The starting design was a nanobody modelled against an EVE domain-containing protein from an unclassified Conexibacter. Residues are numbered sequentially along each chain, not by an antibody scheme.

Target: MSTTWVLTCSPENYAATRAHAFGAIGIKQRNRRRASRIAVDDRVVLYLTGLQELAASVVVTGALTPNDELIWPDRSGTIDIYPWRFPTRPEHVPDEAEWIPAATLVDALDHIQKWPRAHWTLAFQGQLRPVSAHDEQVLVERLRAAETATVGS

Starting nanobody: QVQLVESGGGLVQAGGSLRLSCAASGFTFGNSVMAWYRQAPGKEREWVAAISDSGGYTRYADSVKGRFTISRDNAKNTVYLQMNSLKPEDTAVYYCNVNVIYDFDYAETYWGQGTQVTVSA

The binder's CDR2 loop gathered around target P11 and E12 and reached across to L51, E53, E96 and W99. CDR1 rested on target T49 and G50, while CDR3 met R30, N31, R34, Q125 and L128. All structures and outcomes were computed predictions; none was measured in an assay.

## Step 1: Y57→M

Binder Y57, which lay against target P11, E12, L51, E96 and W99, became methionine. Predicted binding was reduced, and the starting design remained the reference. No reliable pose emerged; a flexible chain may cover this broad patch less well than a ring.

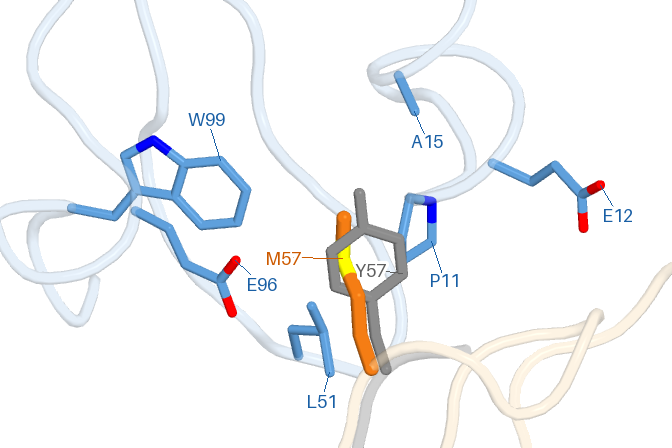
Y57→M is shown near target P11, L51 and W99, with the old side chain gray, the new one orange and target residues blue. Only one of the repeated predictions is pictured each time, with dashes for its possible hydrogen bonds; the text goes by what most predictions agree on, which may be fewer bonds.

## Step 2: D105→P

Proline replaced D105, a CDR3 residue salt-bridged to target R34. The variant came out behind in the prediction and could not be placed with confidence. Losing the charge or constraining the backbone could account for this.

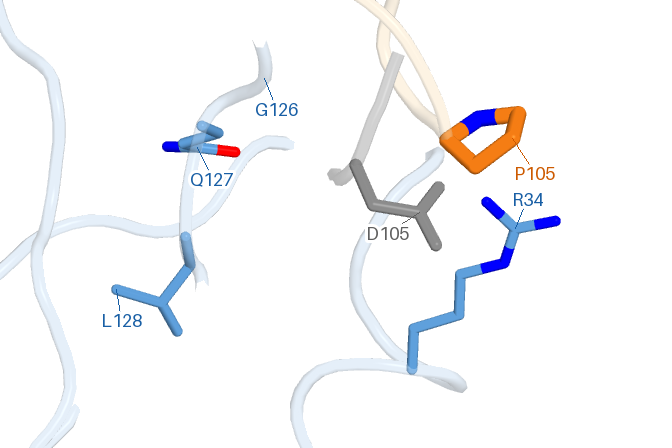
D105→P is laid onto the earlier pose beside target R34 and Q127.

## Step 3: D53→S and G56→A

Both substitutions fell in CDR2, where D53 pressed against the similarly charged target E12 and the G56 backbone hydrogen-bonded to it. The modelled interface improved, making this the reference. S53 bonded to E12 through backbone and side chain, while A56 only grazed it. Relief of charge repulsion is plausible, although neither substitution was tested alone.

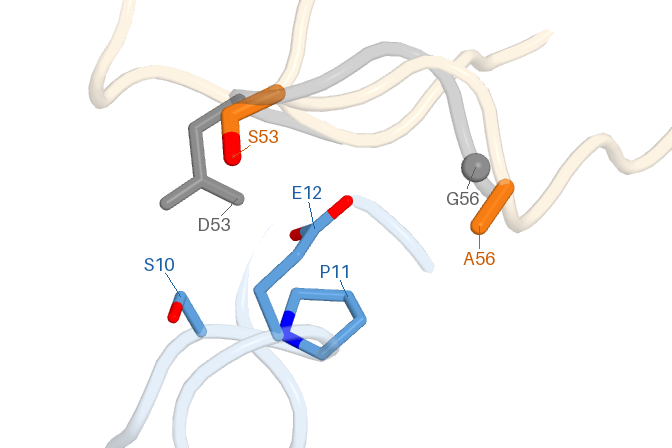
D53→S and G56→A appear with target S10, P11 and E12.

## Step 4: S53→N and Y57→W

Binder S53, bonded to target E12, became asparagine, and Y57, on the patch around target W99, became tryptophan. Predicted binding was essentially unchanged, and neither was kept. N53 retained the backbone bond, and W57 traded target E96 for E12 and A15, suggesting that another aromatic ring could fit.

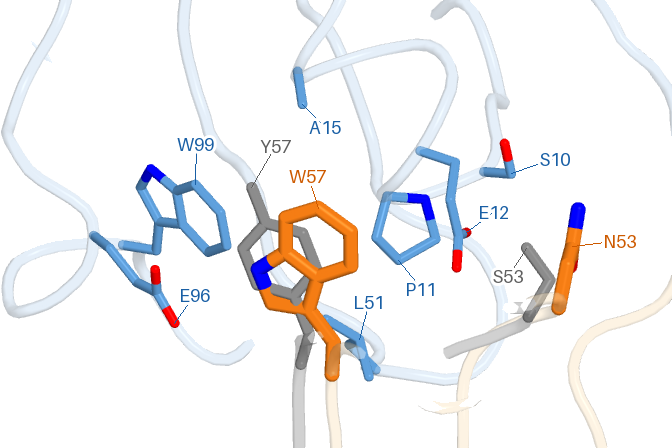
S53→N and Y57→W appear with target E12, A15 and W99.

## Step 5: Y57→I and F104→S

Two binder rings were removed: Y57, and CDR3's F104, which contacted target N31, R34, Q127 and L128. The modelled interface deteriorated, so the reference stood. In a shifted pose, I57 kept only target W99, S104 bonded to S10, K28 and Y82, and CDR2 lost bonds to E12. Either substitution could have contributed.

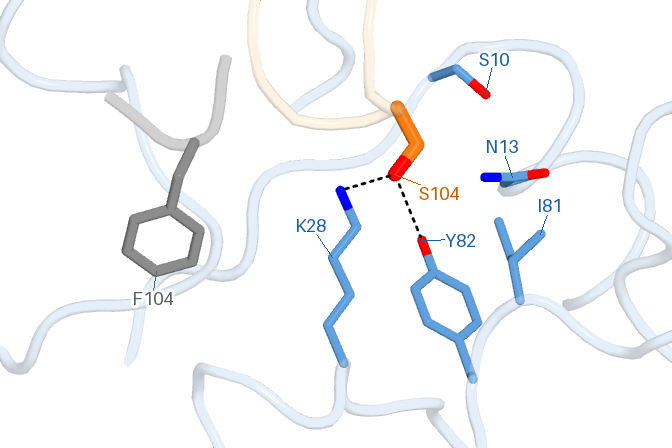
F104→S is shown near target S10, K28 and Y82, with the old binder laid onto the new pose.

## Step 6: S52→R and F104→L

Arginine replaced CDR2's S52, which touched target P11 and bonded to E12, while leucine replaced F104 beside target L128. The pair fell far behind in the prediction and gave no dependable pose. Arginine may have crowded a small site, but its effect was not isolated.

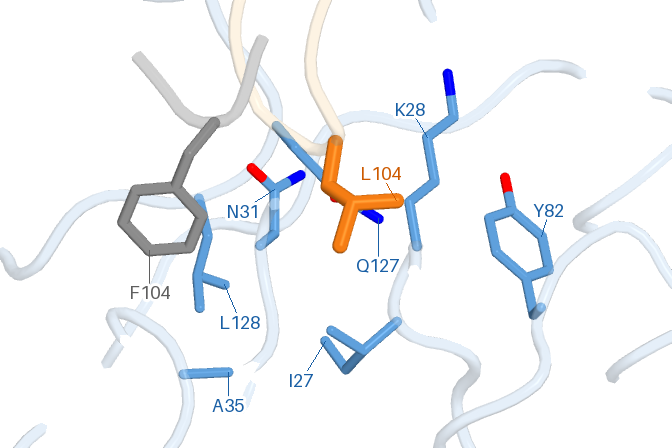
F104→L is laid onto the earlier pose near target N31 and L128.

## Step 7: I101→R

CDR3's I101, resting on target T8 and T49, became arginine. The prediction was about level, and isoleucine stayed. R101 bonded to the target Q125 backbone and leaned on Q127, apparently an even exchange.

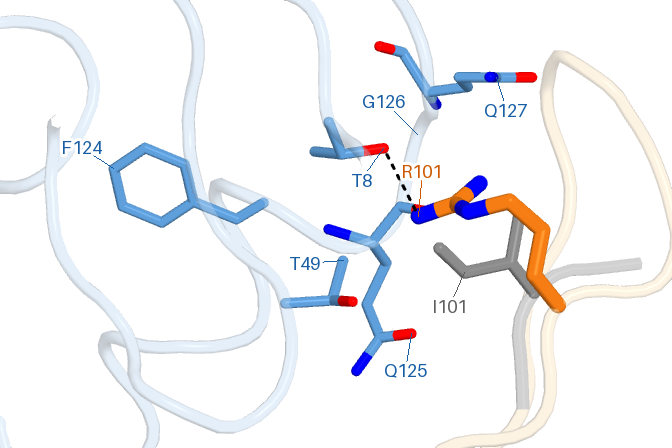
I101→R appears with target T8, T49, Q125 and Q127.

## Step 8: Y57→R

Binder Y57, spanning target P11, L51, E96 and W99, became arginine. Predicted binding was sharply reduced, with no trustworthy pose. Despite the nearby acid, this largely nonpolar patch probably suits a ring better than a charge.

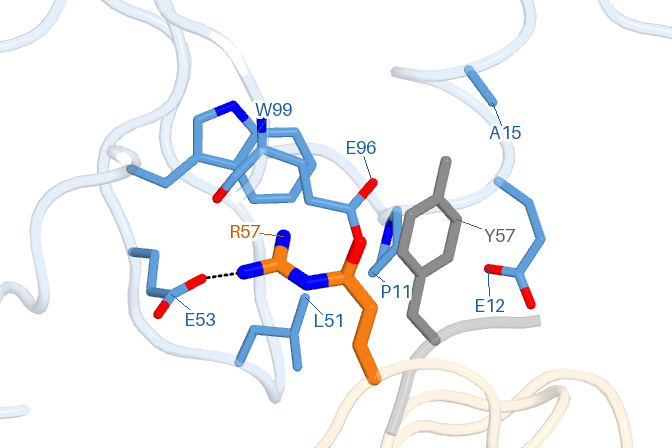
Y57→R appears with target P11, L51, E96 and W99.

## Step 9: D103→T

Threonine replaced CDR3's D103, which formed a salt bridge with target R30 and a backbone bond with Q127. The modelled interface fared about the same, and the reference was retained. T103 merely brushed R30, so those bonds seemed dispensable.

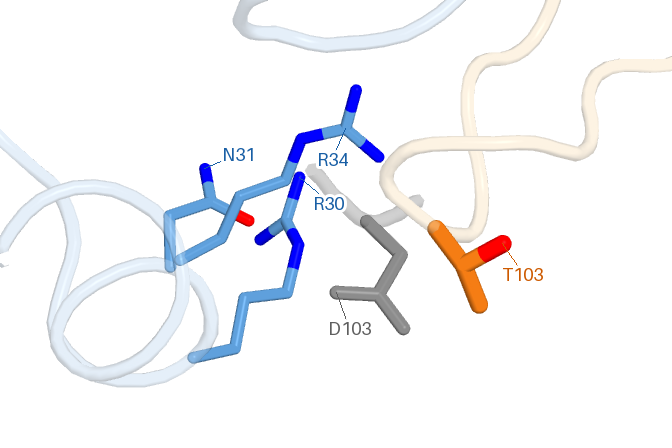
D103→T appears with target R30, N31 and R34.

## Step 10: S54→I and N99→V

CDR2's S54 and CDR3's N99, hydrogen-bonded to target E12 and T49 respectively, both became hydrophobic. This design trailed the reference in the prediction, and its placement was uncertain. Neither new side chain can hydrogen-bond, so either loss may have mattered.

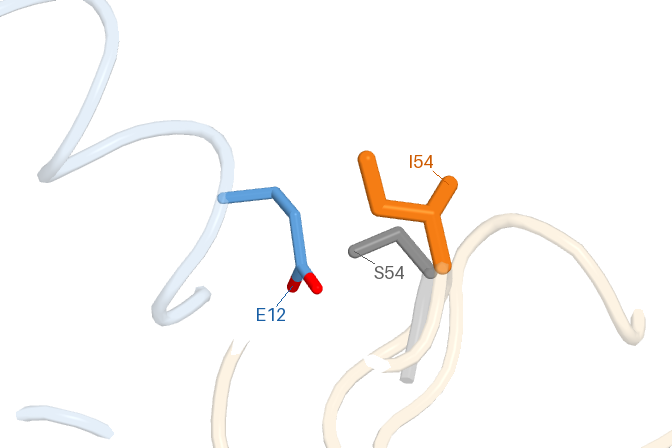
S54→I appears beside target E12.

## Step 11: T28→Y

In CDR1, T28 scarcely reached target R75 and was exchanged for tyrosine. Predicted binding improved, and Y28 was carried forward. It lay against R75 and hydrogen-bonded to it, the longer side chain presumably closing a gap.

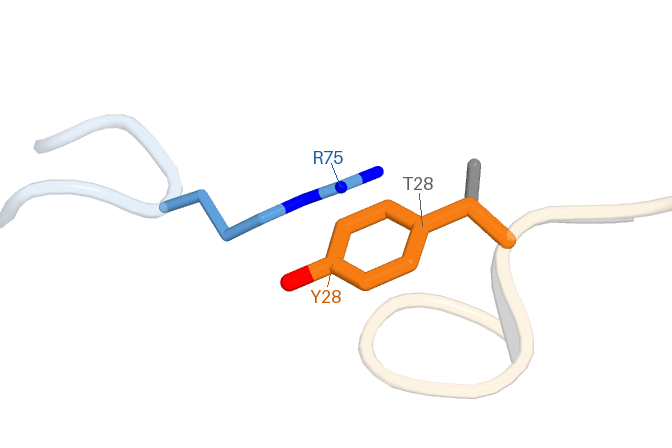
T28→Y appears beside target R75.

## Step 12: E108→Y

Tyrosine replaced CDR3's E108, which lightly touched target Q125. With predicted binding little changed, the substitution was not kept. Y108 found no consistent partner, and neighbouring CDR3 contacts rearranged without evident benefit.

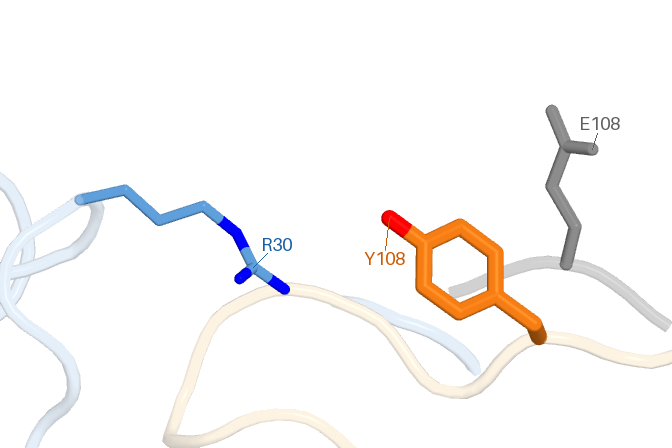
E108→Y is shown with target R30, the old binder laid onto the new pose.

## Step 13: F104→D

Binder F104, set against target N31, R34 and L128, became aspartate. The variant came out roughly even in the prediction and was not adopted. The pose moved: D104 engaged target Y82, while binder V33 and Y37 lost contacts. The ring therefore seemed replaceable, at least with this repositioning.

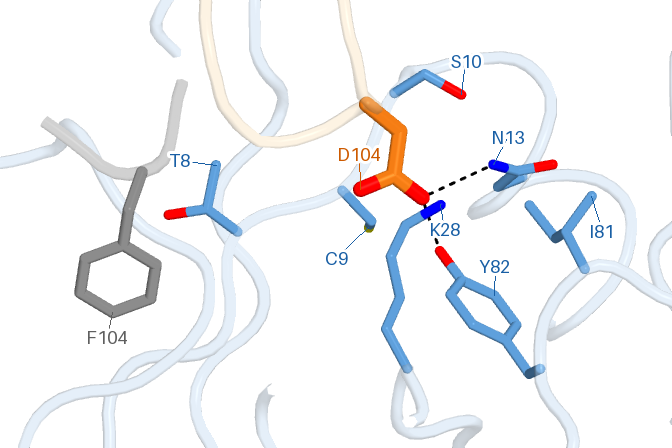
F104→D is shown near target K28 and Y82, with the old binder laid onto the new pose.

## Step 14: Y57→W and D105→N

Tryptophan again replaced binder Y57 by target W99, now with asparagine replacing D105, the partner of target R34. The modelled interface deteriorated greatly, leaving no reliable pose. Because W57 was tolerated in step 4, the lost charge is the likelier cause, although the backgrounds differed.

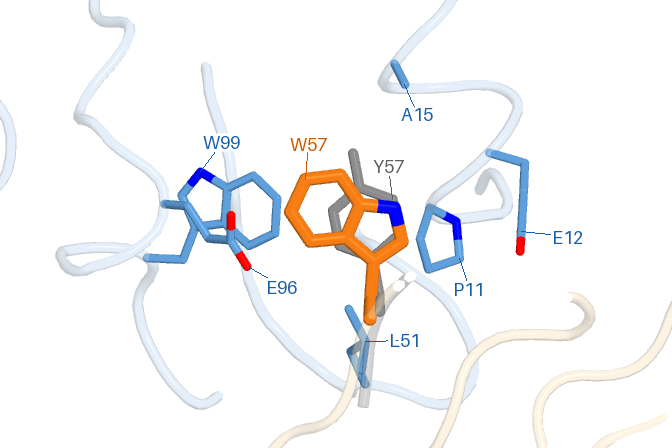
Y57→W appears with target P11, L51, E96 and W99.

## Step 15: V33→D and V100→R

CDR1's V33, lying on target P11, T49 and G50, became aspartate; CDR3's V100, without a stable target contact, became arginine. The pair came out ahead in the prediction and became the reference. D33 hydrogen-bonded to T49 and the G50 backbone, while R100 remained unengaged. The new bonds may have outweighed repulsion from nearby target E12, but an indirect contribution from R100 cannot be excluded.

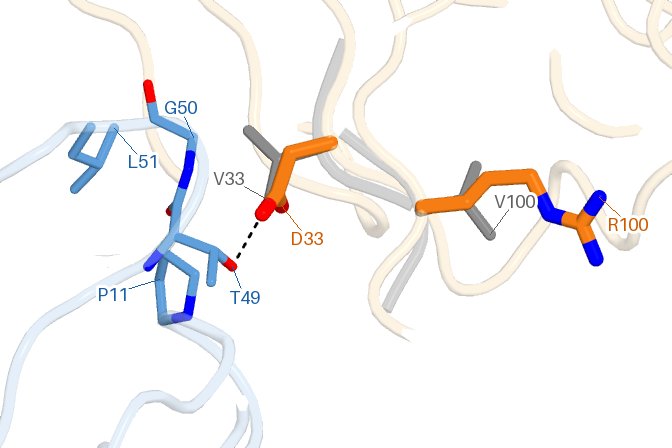
V33→D and V100→R appear with target P11, T49 and G50.

## Step 16: Y102→N

Asparagine replaced CDR3's Y102, whose backbone bonded to target R30. Predicted binding improved greatly, and N102 joined the reference. It held no lasting target contact itself, but binder D105 gained a salt bridge to target K28, packing against R30 and a hydrogen bond to N31, while binder F104 lost packing. Removing the bulky ring probably let the loop settle differently.

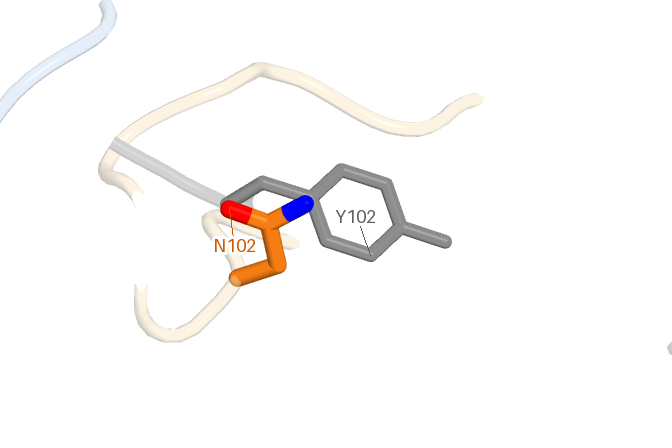
Y102→N is shown with the old binder laid onto the new pose and no target residue near enough to draw.

## Step 17: S52→T and A107→S

Binder S52, against target P11 and E12, became threonine, and CDR3's A107, skimming target L122 and Q125, became serine. The variant landed far behind in the prediction, without a credible pose. As in step 6, extra bulk at position 52 may have interfered, though neither step isolated it.

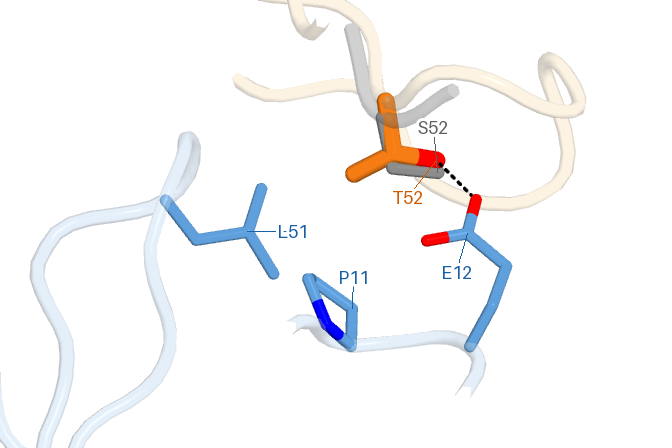
S52→T appears with target P11, E12 and L51.

## Step 18: S53→H and N102→W

Histidine replaced binder S53 at target E12, and tryptophan replaced the unengaged N102. Predicted binding was strongly reduced. H53 still bonded to E12, but no longer through its backbone, and binder D105 lost its hold on target K28 and R30. A ring at position 102 may have undone the loop rearrangement, although H53 could share responsibility.

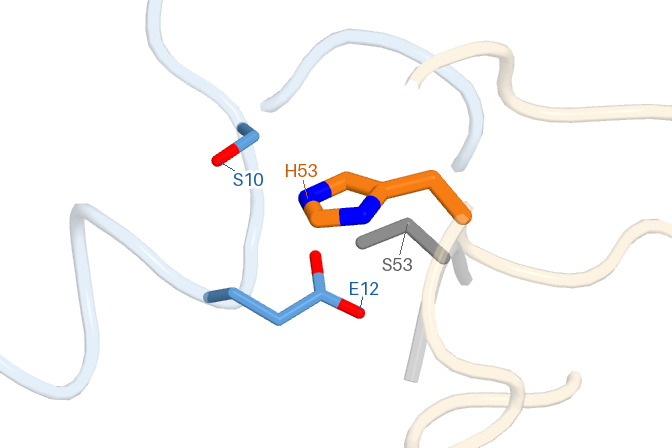
S53→H appears with target S10 and E12.

## The final design

The best design was the reference from step 16, carrying T28→Y, V33→D, D53→S, G56→A, V100→R and Y102→N. It came out far ahead of the start in the prediction, with a confidently modelled interface.

Final nanobody: QVQLVESGGGLVQAGGSLRLSCAASGFYFGNSDMAWYRQAPGKEREWVAAISSSGAYTRYADSVKGRFTISRDNAKNTVYLQMNSLKPEDTAVYYCNVNRINDFDYAETYWGQGTQVTVSA

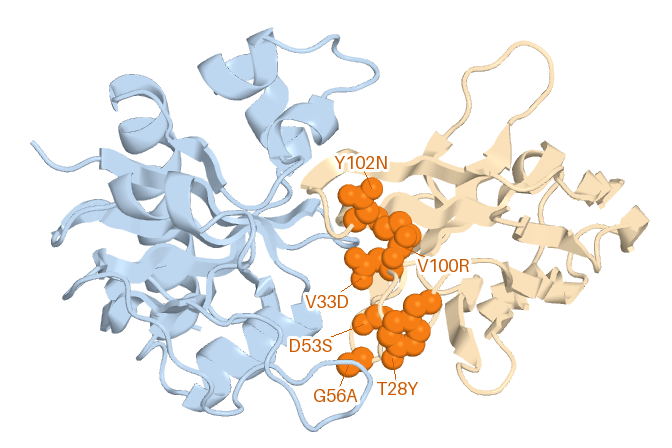
The final complex is shown with the target pale blue, the binder pale orange and the changed side chains as orange spheres.

The predictions favored small hydrogen-bonding side chains at binder positions 52 to 54 around target E12, and an aromatic ring at 57 over target P11, L51 and W99. Binder R59, never varied, paired with target E53 and E96. In CDR1, tyrosine at 28 suited target R75, and aspartate at 33, introduced together with R100, bonded to target T49 and G50. In CDR3, the favored arrangement was a small polar residue at 102 and an aspartate at 105 reaching target K28, whereas positions 101, 103, 104 and 108 each tolerated a substitution without gain.

The predictions argued against nonaromatic residues at 57 and proline at 105. Less certainly, because the evidence came partly or wholly from paired substitutions, they also disfavored bulk at 52, an acid at 53, hydrophobic residues at 54 and 99, a large ring at 102 and a neutral residue at 105.